The target was the SWIM zinc finger domain protein from Solobacterium moorei.

Target sequence: MGLLELASTRSIYRGLSYYRSGAVLSASFDNKHTITAKVKGSNCEKYDVRIDLDNPRKCKCTCPHAQSRNYCKHMVAVYFYIHPFLADFKYRIIMDVLREDTKRKQDEYESIKRQVMAMSIDELRNYVINSMIEENYHNQGYDDYEDETDMELYDLFWEDKE

Starting binder sequence: MKKFKKKLKKNGELKGPFEKFMLFMMEDVYKKFPEIDDDPELMFEMYKKNKKIMKKLFKLYKKQ

Backbone model:
């Protein structure tokens, strides 16, 4: 079981984004299976990273996230740095999913637009009134406990929160 | 990988230690993501696209 199988989905997507943005500043092979690297973090910080292709539990990073025995995005970025074929392949898959999602959202918008443009003024007014009633009911606290599992792939890939 | 290796041989790309390094690094990927092997044209394009980066990595690898 390798580093990518043990790292969280969040760390994988953030790591790929870091690699593609050039965050891996330098790397060297200590041996065939061990790589030492420097990775740029947020706020101009630089982290010392080591990955082990044979034993992911030997991976290390000086970032705060790795101090909690997690496989951080910086380790994943180094992994993609030495596996550019995989990085390119996964990036293409992500872009295809994003394009399909964008197309689907545009189609939904055009469908809704056609429905709204076909409504009479009375139908529009009733729709707006009902929507405002529904919104008031919904805002009575039902959304207070949503978790991060609903985070879209776009937000995971493009946002730099570390 | 069989289809990709055949395409590389057809184009004369399986010659030296660098190309063997390239295949070594790609074989690990295909063990984990066998769906890539279903599209050998994509694999060959990725190989060509990343060749310059892999030459840089090969120089680093050889220092060991």
């Amino acid at each position: 079981m390798g580093l990518l199988e043990l790292a969280s989905t969040r760390s994988i997507y953030r790591g790929l984004s870091y690699y593609r943005s050039g965050a891996v500043l330098s790397a060297s092979f200590d041996n065939k299976h061990t790589i030492t690297a420097k990775v740029k973090g947020s706020n101009c910080e630089k982290y010392d990273v080591r990955i082990d292709l044979d034993n992911p539990r030997k991976c290390k990073c000086t970032c705060p996230h790795a101090q909690s025995r997690n496989y951080c995005k910086h380790m994943v970025a180094v992994y993609f740095y030495i596996h550019p074929f995989l990085a390119d392949f996964k990036y293409r898959i992500i872009m295809d999913v994003l394009r399909e999602d964008t197309k689907r959202k545009q189609d939904e918008y055009e469908s809704i637009k056609r429905q709204v443009m076909a409504m009479s003024i009375d139908e529009l007014r009733n729709y707006v009134i009902n929507s405002m009633i529904e919104e008031n009911y919904h805002n009575q606290g039902y959304d207070d406990y949503e978790d991060e599992t609903d985070m879209e792939l776009y937000d995971l890939f493009w946002e730099d929160k570390e | 990988m069989k289809k990709f290796k055949k395409k590389l041989k057809k184009n004369g790309e399986l010659k030296g230690p660098f190309e063997k390094f390239m295949l070594f690094m790609m074989e690990d990927v295909y063990k984990k993501f066998p769906e890539i092997d279903d599209d050998p044209e994509l694999m060959f394009e990725m190989y060509k696209k990343n060749k310059k980066i892999m030459k840089k990595l090969f120089k680093l690898y050889k220092k060991q």

All structures and binding changes here were computed by a structure prediction model, and none was measured.

The first mutant was Val29Leu + Ile36Leu + Leu60Ala. In the starting binder, Val29 in helix 2 lay against target Leu86, Ile36 in helix 3 against target Phe89, and Leu60 in helix 4 grazed target Ala27 and Phe29. Predicted affinity rose, and this mutant became the template. Leu29 reached target Phe85 and Phe89 as well as Leu86, Leu36 stayed on Phe89, and Ala60 only brushed Phe29. Binder Asp28 gained a hydrogen bond to target Tyr79, and binder Lys32 reached target Leu4 and Glu5, while binder Leu42 left target Arg92. The longer side chain at 29 may have covered the hydrophobic patch better, though no replacement was tested alone.

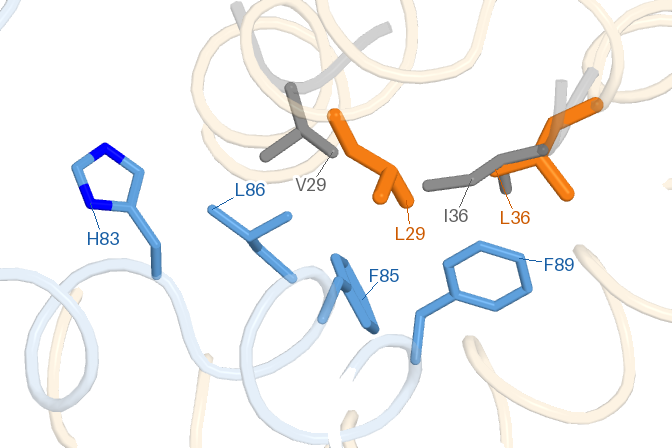
Val29Leu and Ile36Leu by target His83, Phe85, Leu86 and Phe89, with old side chains gray, new ones orange and target residues blue. The close-ups each come from a single predicted structure, whose polar contacts are dashed; only those that persist from model to model count as bonds in the text.

Tyr61Trp changed a helix 4 residue that rested on target Phe29 and Lys32. Predicted affinity held about level, and the template was kept. Tryptophan touched the same residues, so the larger ring apparently added little.

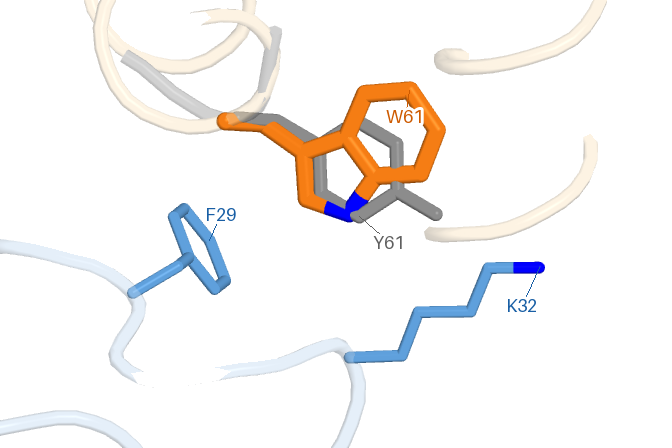
Tyr61Trp beside target Phe29 and Lys32.

In Asn50Gln, the original helix 4 asparagine touched target Phe85 and hydrogen-bonded to target Asp88. The mutant was predicted to bind far worse, and the model could not place it with confidence. Glutamine offers the same amide on a chain one carbon longer, so the position probably depended on the exact reach of asparagine.

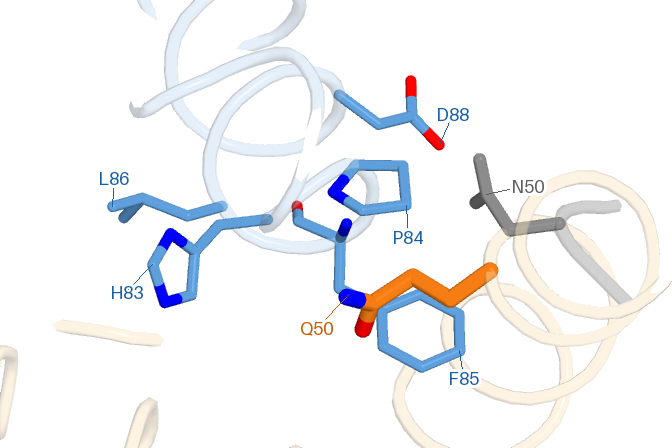
Asn50Gln overlaid on the template's pose, near target Phe85 and Asp88.

Lys32Leu + Tyr47Ile + Leu57Gln came next. Binder Lys32 touched target Leu4 and Leu86, with a salt bridge to Glu5 and a hydrogen bond to Tyr79. Binder Tyr47 skimmed target Phe85, and Leu57 sat against target Tyr81, Ile82 and Pro84. Predicted affinity fell steeply, and no reliable complex emerged. Leucine cannot make lysine's polar bonds, and glutamine brought an amide to a nonpolar surface; either could have contributed.

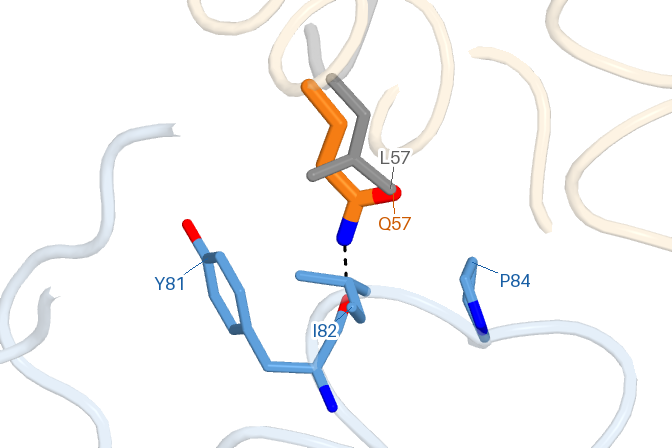
Leu57Gln by target Tyr81, Ile82 and Pro84.

Leu29Arg replaced the template's leucine on target Phe85, Leu86 and Phe89. This mutant was predicted to bind worse. The binder shifted, with Arg29 touching target Pro84 and forming a salt bridge to Asp88, while binder Asp28 lost target Tyr79 and binder Lys32 lost target Leu4 and Leu86. A charged side chain likely suited the hydrophobic patch poorly, and the new ion pair did not compensate.

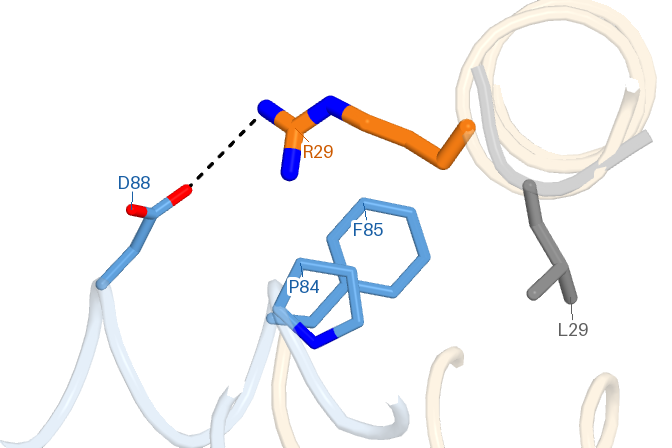
Leu29Arg near target Pro84, Phe85 and Asp88, with the old binder overlaid on the new pose.

Met26Ile + Tyr61Ile altered a helix 2 methionine lying on target Phe85 and the tyrosine on target Phe29 and Lys32. A large drop in predicted affinity followed, with the binding position left uncertain. Isoleucine branches close to the backbone and may have supplied neither methionine's flexible reach nor tyrosine's flat face.

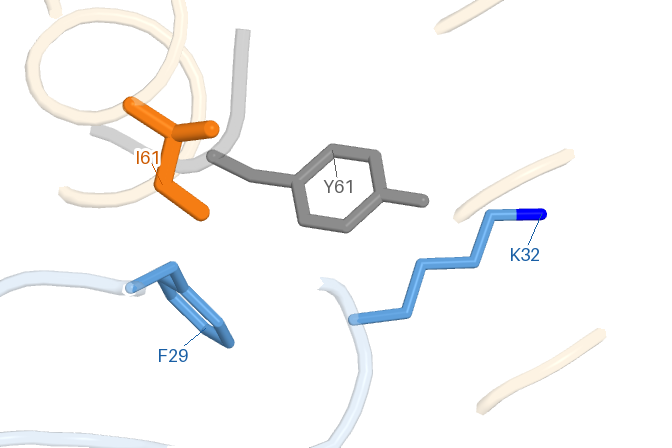
Tyr61Ile overlaid on the template's pose, beside target Phe29 and Lys32.

In Leu36Thr + Leu57Ile + Gln64Lys, the old binder residues touched target Phe89 (Leu36), Tyr81, Ile82 and Pro84 (Leu57), and Phe29 (the C-terminal Gln64). The mutant was predicted to bind much worse and had no dependable pose. Threonine offers less nonpolar surface than leucine, and both it and isoleucine are less suited to helices, but the effects could not be separated.

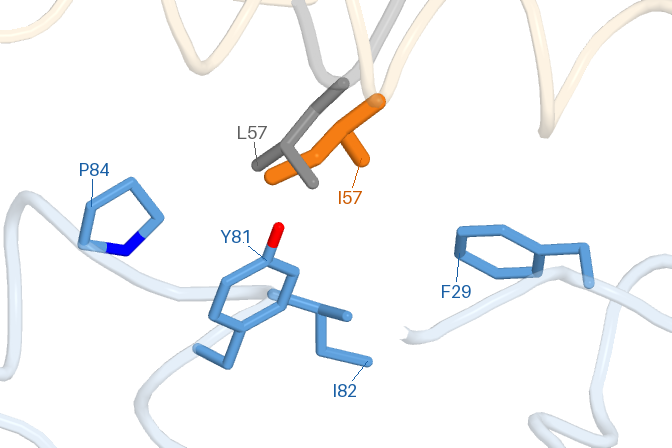
Leu57Ile among target Phe29, Tyr81, Ile82 and Pro84.

Met54Phe + Tyr61Phe changed helix 4 where Met54 met target Pro84 and Phe85 and Tyr61 met target Phe29 and Lys32. Predicted affinity fell sharply, and the model settled on no convincing arrangement. Position 61 lost only a hydroxyl, so a rigid ring crowding the space at 54 seemed the likelier cause, though this was not isolated.

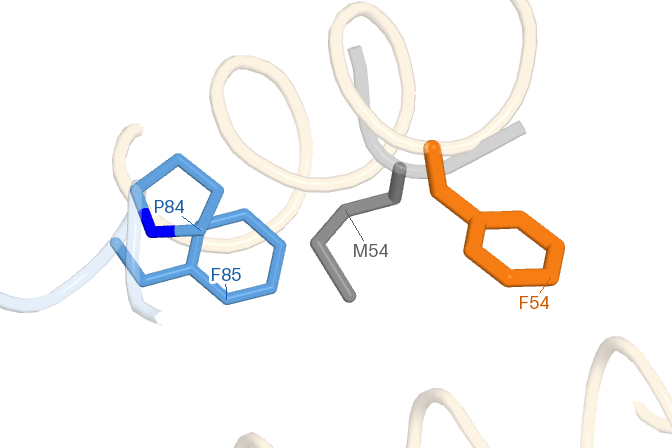
Met54Phe overlaid on the template's pose, by target Pro84 and Phe85.

Met26Ile + Gln64Phe replaced binder residues resting on target Phe85 and Phe29, respectively. The prediction was for far worse binding. Ile26 still touched Phe85, but Phe64 hardly reached Phe29. Binder Asn50 picked up target Pro84, while Asp28 and Lys32 lost the same target contacts as in Leu29Arg. Both mutants containing Met26Ile fared badly, which cast suspicion on it, although each carried another replacement.

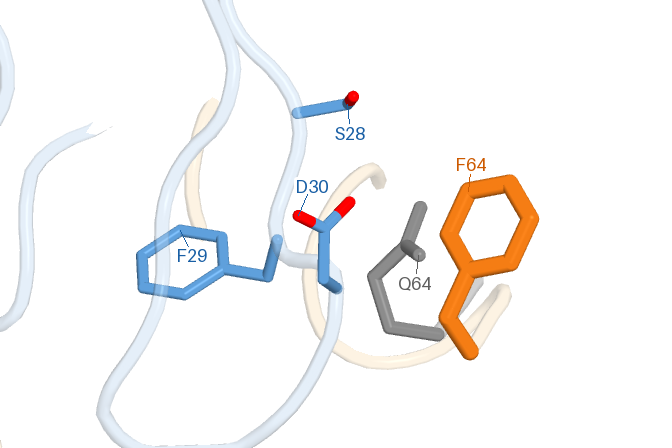
Gln64Phe near target Ser28, Phe29 and Asp30.

Lys49Arg + Leu57Tyr involved a helix 4 lysine that formed a salt bridge with target Asp88, close to the like-charged target Arg92, and the leucine on target Tyr81, Ile82 and Pro84. Predicted affinity dropped a long way. The binder moved, neither new residue kept a stable contact, and its links to target Tyr79, Leu4 and Glu5 disappeared. Tyrosine may have been too bulky for the leucine's place, or arginine may have fitted poorly beside Arg92.

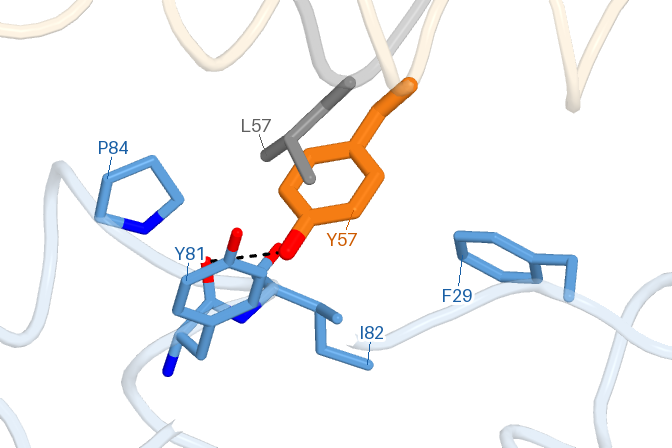
Leu57Tyr by target Phe29, Tyr81, Ile82 and Pro84.

Leu57Gln + Tyr61Thr + Gln64Lys changed the end of the binder, which covered target Tyr81, Ile82 and Pro84 through Leu57, Phe29 and Lys32 through Tyr61, and Phe29 through Gln64. It was predicted to bind far worse, and its placement was unreliable. Trading leucine and an aromatic ring for polar side chains probably removed much of the hydrophobic contact there.

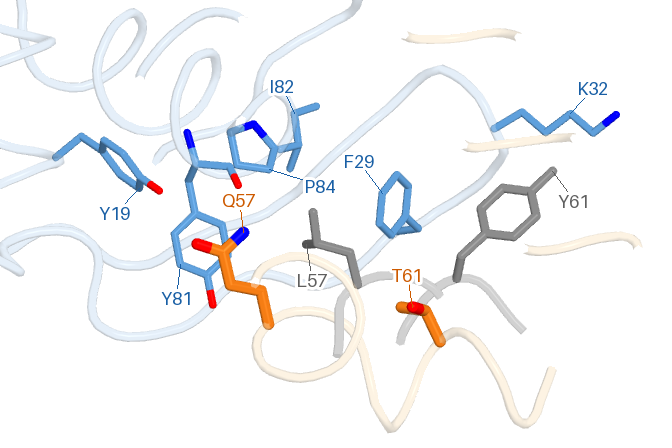
Leu57Gln and Tyr61Thr overlaid on the template's pose, near target Phe29, Lys32, Tyr81, Ile82 and Pro84.

Phe18Leu changed a helix 2 residue with no lasting target contact. Predicted affinity rose, and the mutant became the template. Leu18 did not engage the target either, but binder Met25 now touched target Phe85, Leu42 regained target Arg92, and Asn50 lay against target Asp88. Contacts with target Tyr79 (from Asp28) and Leu4 and Glu5 (from binder Lys32) were lost, so they were evidently dispensable. The effect was presumably indirect, perhaps through the way the binder's helices fitted together.

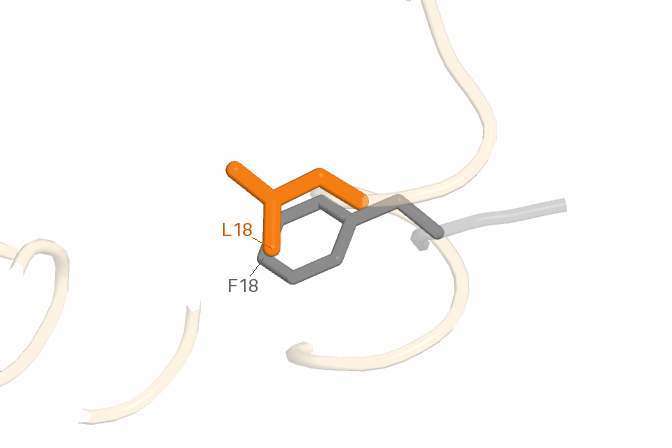
Phe18Leu, with no target residue near enough to be drawn.

Tyr47Thr + Ala60Gly replaced helix 4 residues that only grazed target Phe85 and Phe29, respectively. Predicted affinity fell heavily, and no trustworthy pose was found. Such light contacts did not explain the loss. Glycine and threonine both tend to weaken helices, and Tyr47 may have supported the binder's own fold.

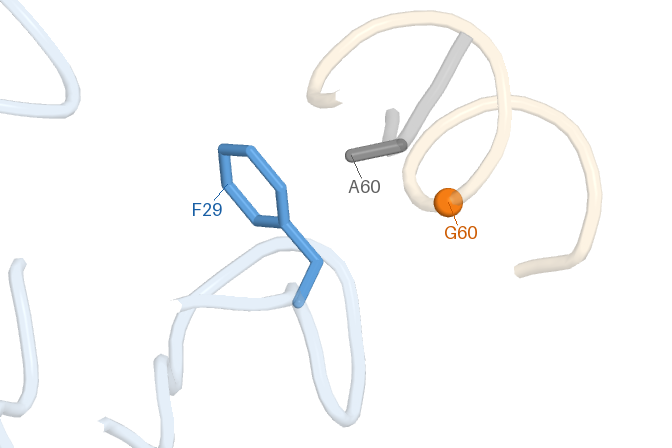
Ala60Gly beside target Phe29.

In Met25His + Tyr61Trp, the template's Met25 in helix 2 touched target His83 and Phe85, and its Tyr61 touched target Phe29. The mutant was predicted to bind better and took over as the template. His25 kept Phe85 but not His83, and Trp61 spanned target Phe29 and Lys32. A histidine ring may have suited the aromatic Phe85. Tyr61Trp alone had been neutral, but on an earlier template, so either replacement could have mattered here.

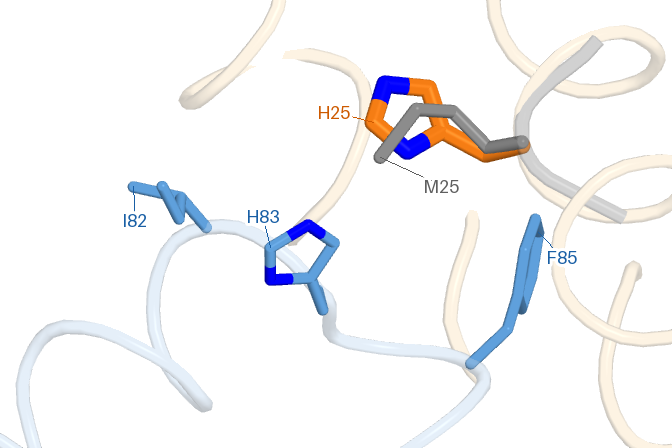
Met25His by target Ile82, His83 and Phe85.

Met26Arg + Glu45Thr changed the methionine on target Phe85 and a helix 4 glutamate that formed a salt bridge with target Arg92. Predicted affinity fell markedly, leaving the complex poorly defined. The mutant put a charge at the hydrophobic patch and removed Arg92's acidic partner, and both were plausible causes.

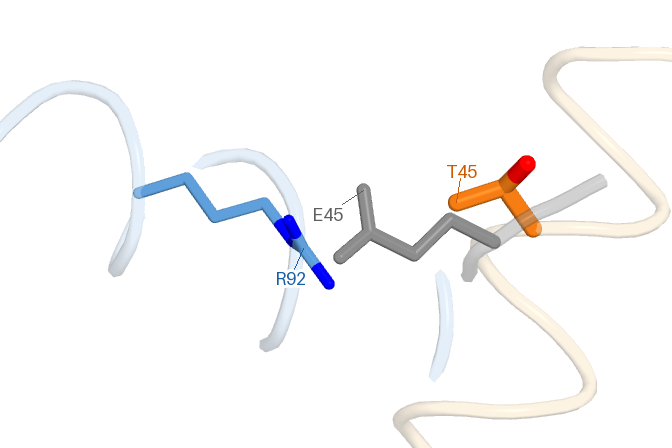
Glu45Thr overlaid on the template's pose, beside target Arg92.

His25Phe + Ala60Tyr + Gln64Tyr introduced aromatic side chains where His25 touched target Phe85 and Ala60 touched target Phe29. Binder Gln64 lay against target Phe29, Asn31 and Lys32, hydrogen-bonding to the backbone of that lysine. The mutant was predicted to bind much worse, with no clear binding position. The tyrosines may have overcrowded the area around Phe29 and cost the glutamine's hydrogen bond.

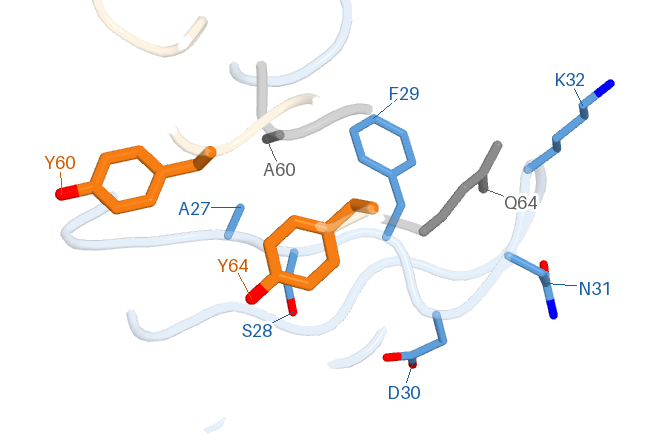
Gln64Tyr and Ala60Tyr overlaid on the template's pose, along target Ala27 to Lys32.

Lys2Met + Phe24Ala altered residues in helices 1 and 2, neither in regular contact with the target. Predicted affinity was essentially unchanged, and the template stayed. The new residues also remained out of contact, and the fold apparently tolerated them.

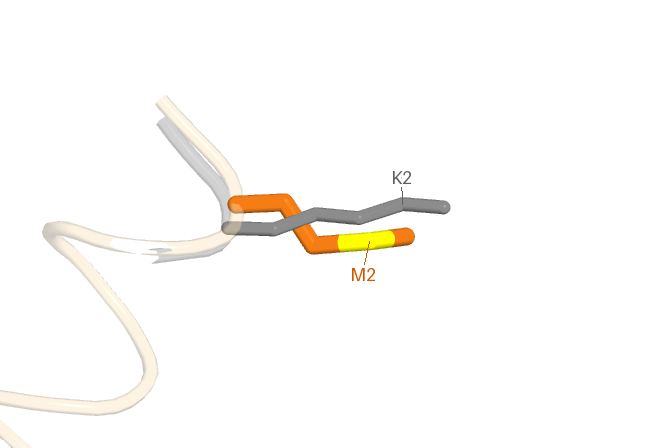
Lys2Met, with no target residue close enough to show.

In Phe33Tyr + Met46Pro, the binder's loop residue Phe33 had rested on target Leu86 and Phe89, and Met46 in helix 4 on target Asp88, Phe89 and Arg92. The result was a large fall in predicted affinity. Tyr33 kept only Phe89, and Pro46 only Asp88. Binder His25 left target Phe85, Leu42 left target Phe89, and Glu45 lost its salt bridge. New contacts from binder Leu42 (a backbone hydrogen bond to Arg92), Met43 (Phe85) and Lys49 (a salt bridge to Asp88) did not compensate. Proline probably distorted helix 4, though the added hydroxyl at 33 may also have hurt.

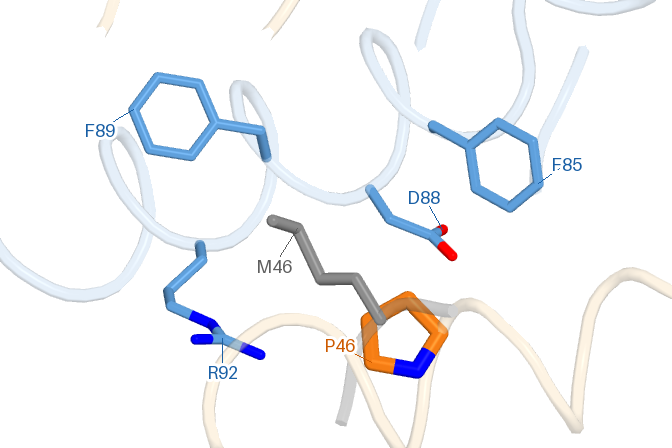
Met46Pro near target Phe85, Asp88, Phe89 and Arg92.

The best design carried Phe18Leu + Met25His + Val29Leu + Ile36Leu + Leu60Ala + Tyr61Trp. It was predicted to bind far better than the starting binder, with a confidently modelled interface.

Its sequence was: MKKFKKKLKKNGELKGPLEKFMLFHMEDLYKKFPELDDDPELMFEMYKKNKKIMKKLFKAWKKQ

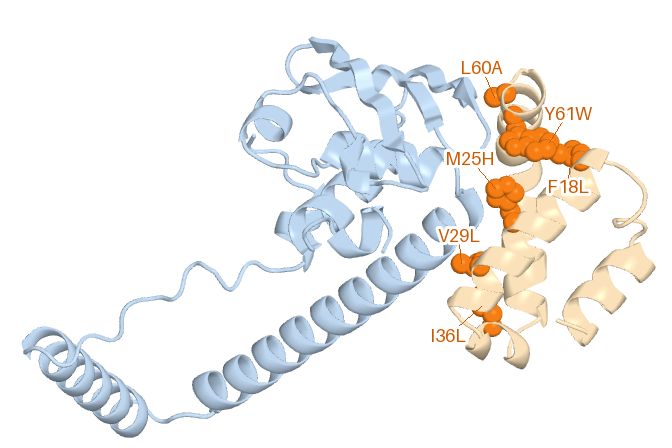
The final complex, with the target pale blue, the binder pale orange and side chains that differ from the start as orange spheres.

The predictions favored close, mostly nonpolar coverage of the target's helical patch of Pro84, Phe85, Leu86 and Phe89. Binder Met22, His25 and Met26 covered Phe85; Leu29, Phe33, Leu36, Leu42 and Met46 surrounded Phe89, with Leu29 and Phe33 also on Leu86; and Ile53, Met54 and Leu57 covered Pro84. Leucines and flexible methionines suited this surface. At its polar edge, the favored design had the short amide of Asn50 for target Asp88, the acid of Glu45 for target Arg92, and binder Lys32 hydrogen-bonded to target Tyr79. Around target Phe29, it had a small residue at binder position 60, tryptophan at 61 (tyrosine did as well on an earlier template) and glutamine at 64. Away from the interface, leucine was preferred to phenylalanine at 18.

The clearest things to avoid, each tested alone, were arginine at binder position 29 and a longer amide at 50. Evidence from combined replacements also argued against changing Met26 or Leu57, placing large rings at 54, 60 or 64, and putting glycine or proline into helix 4.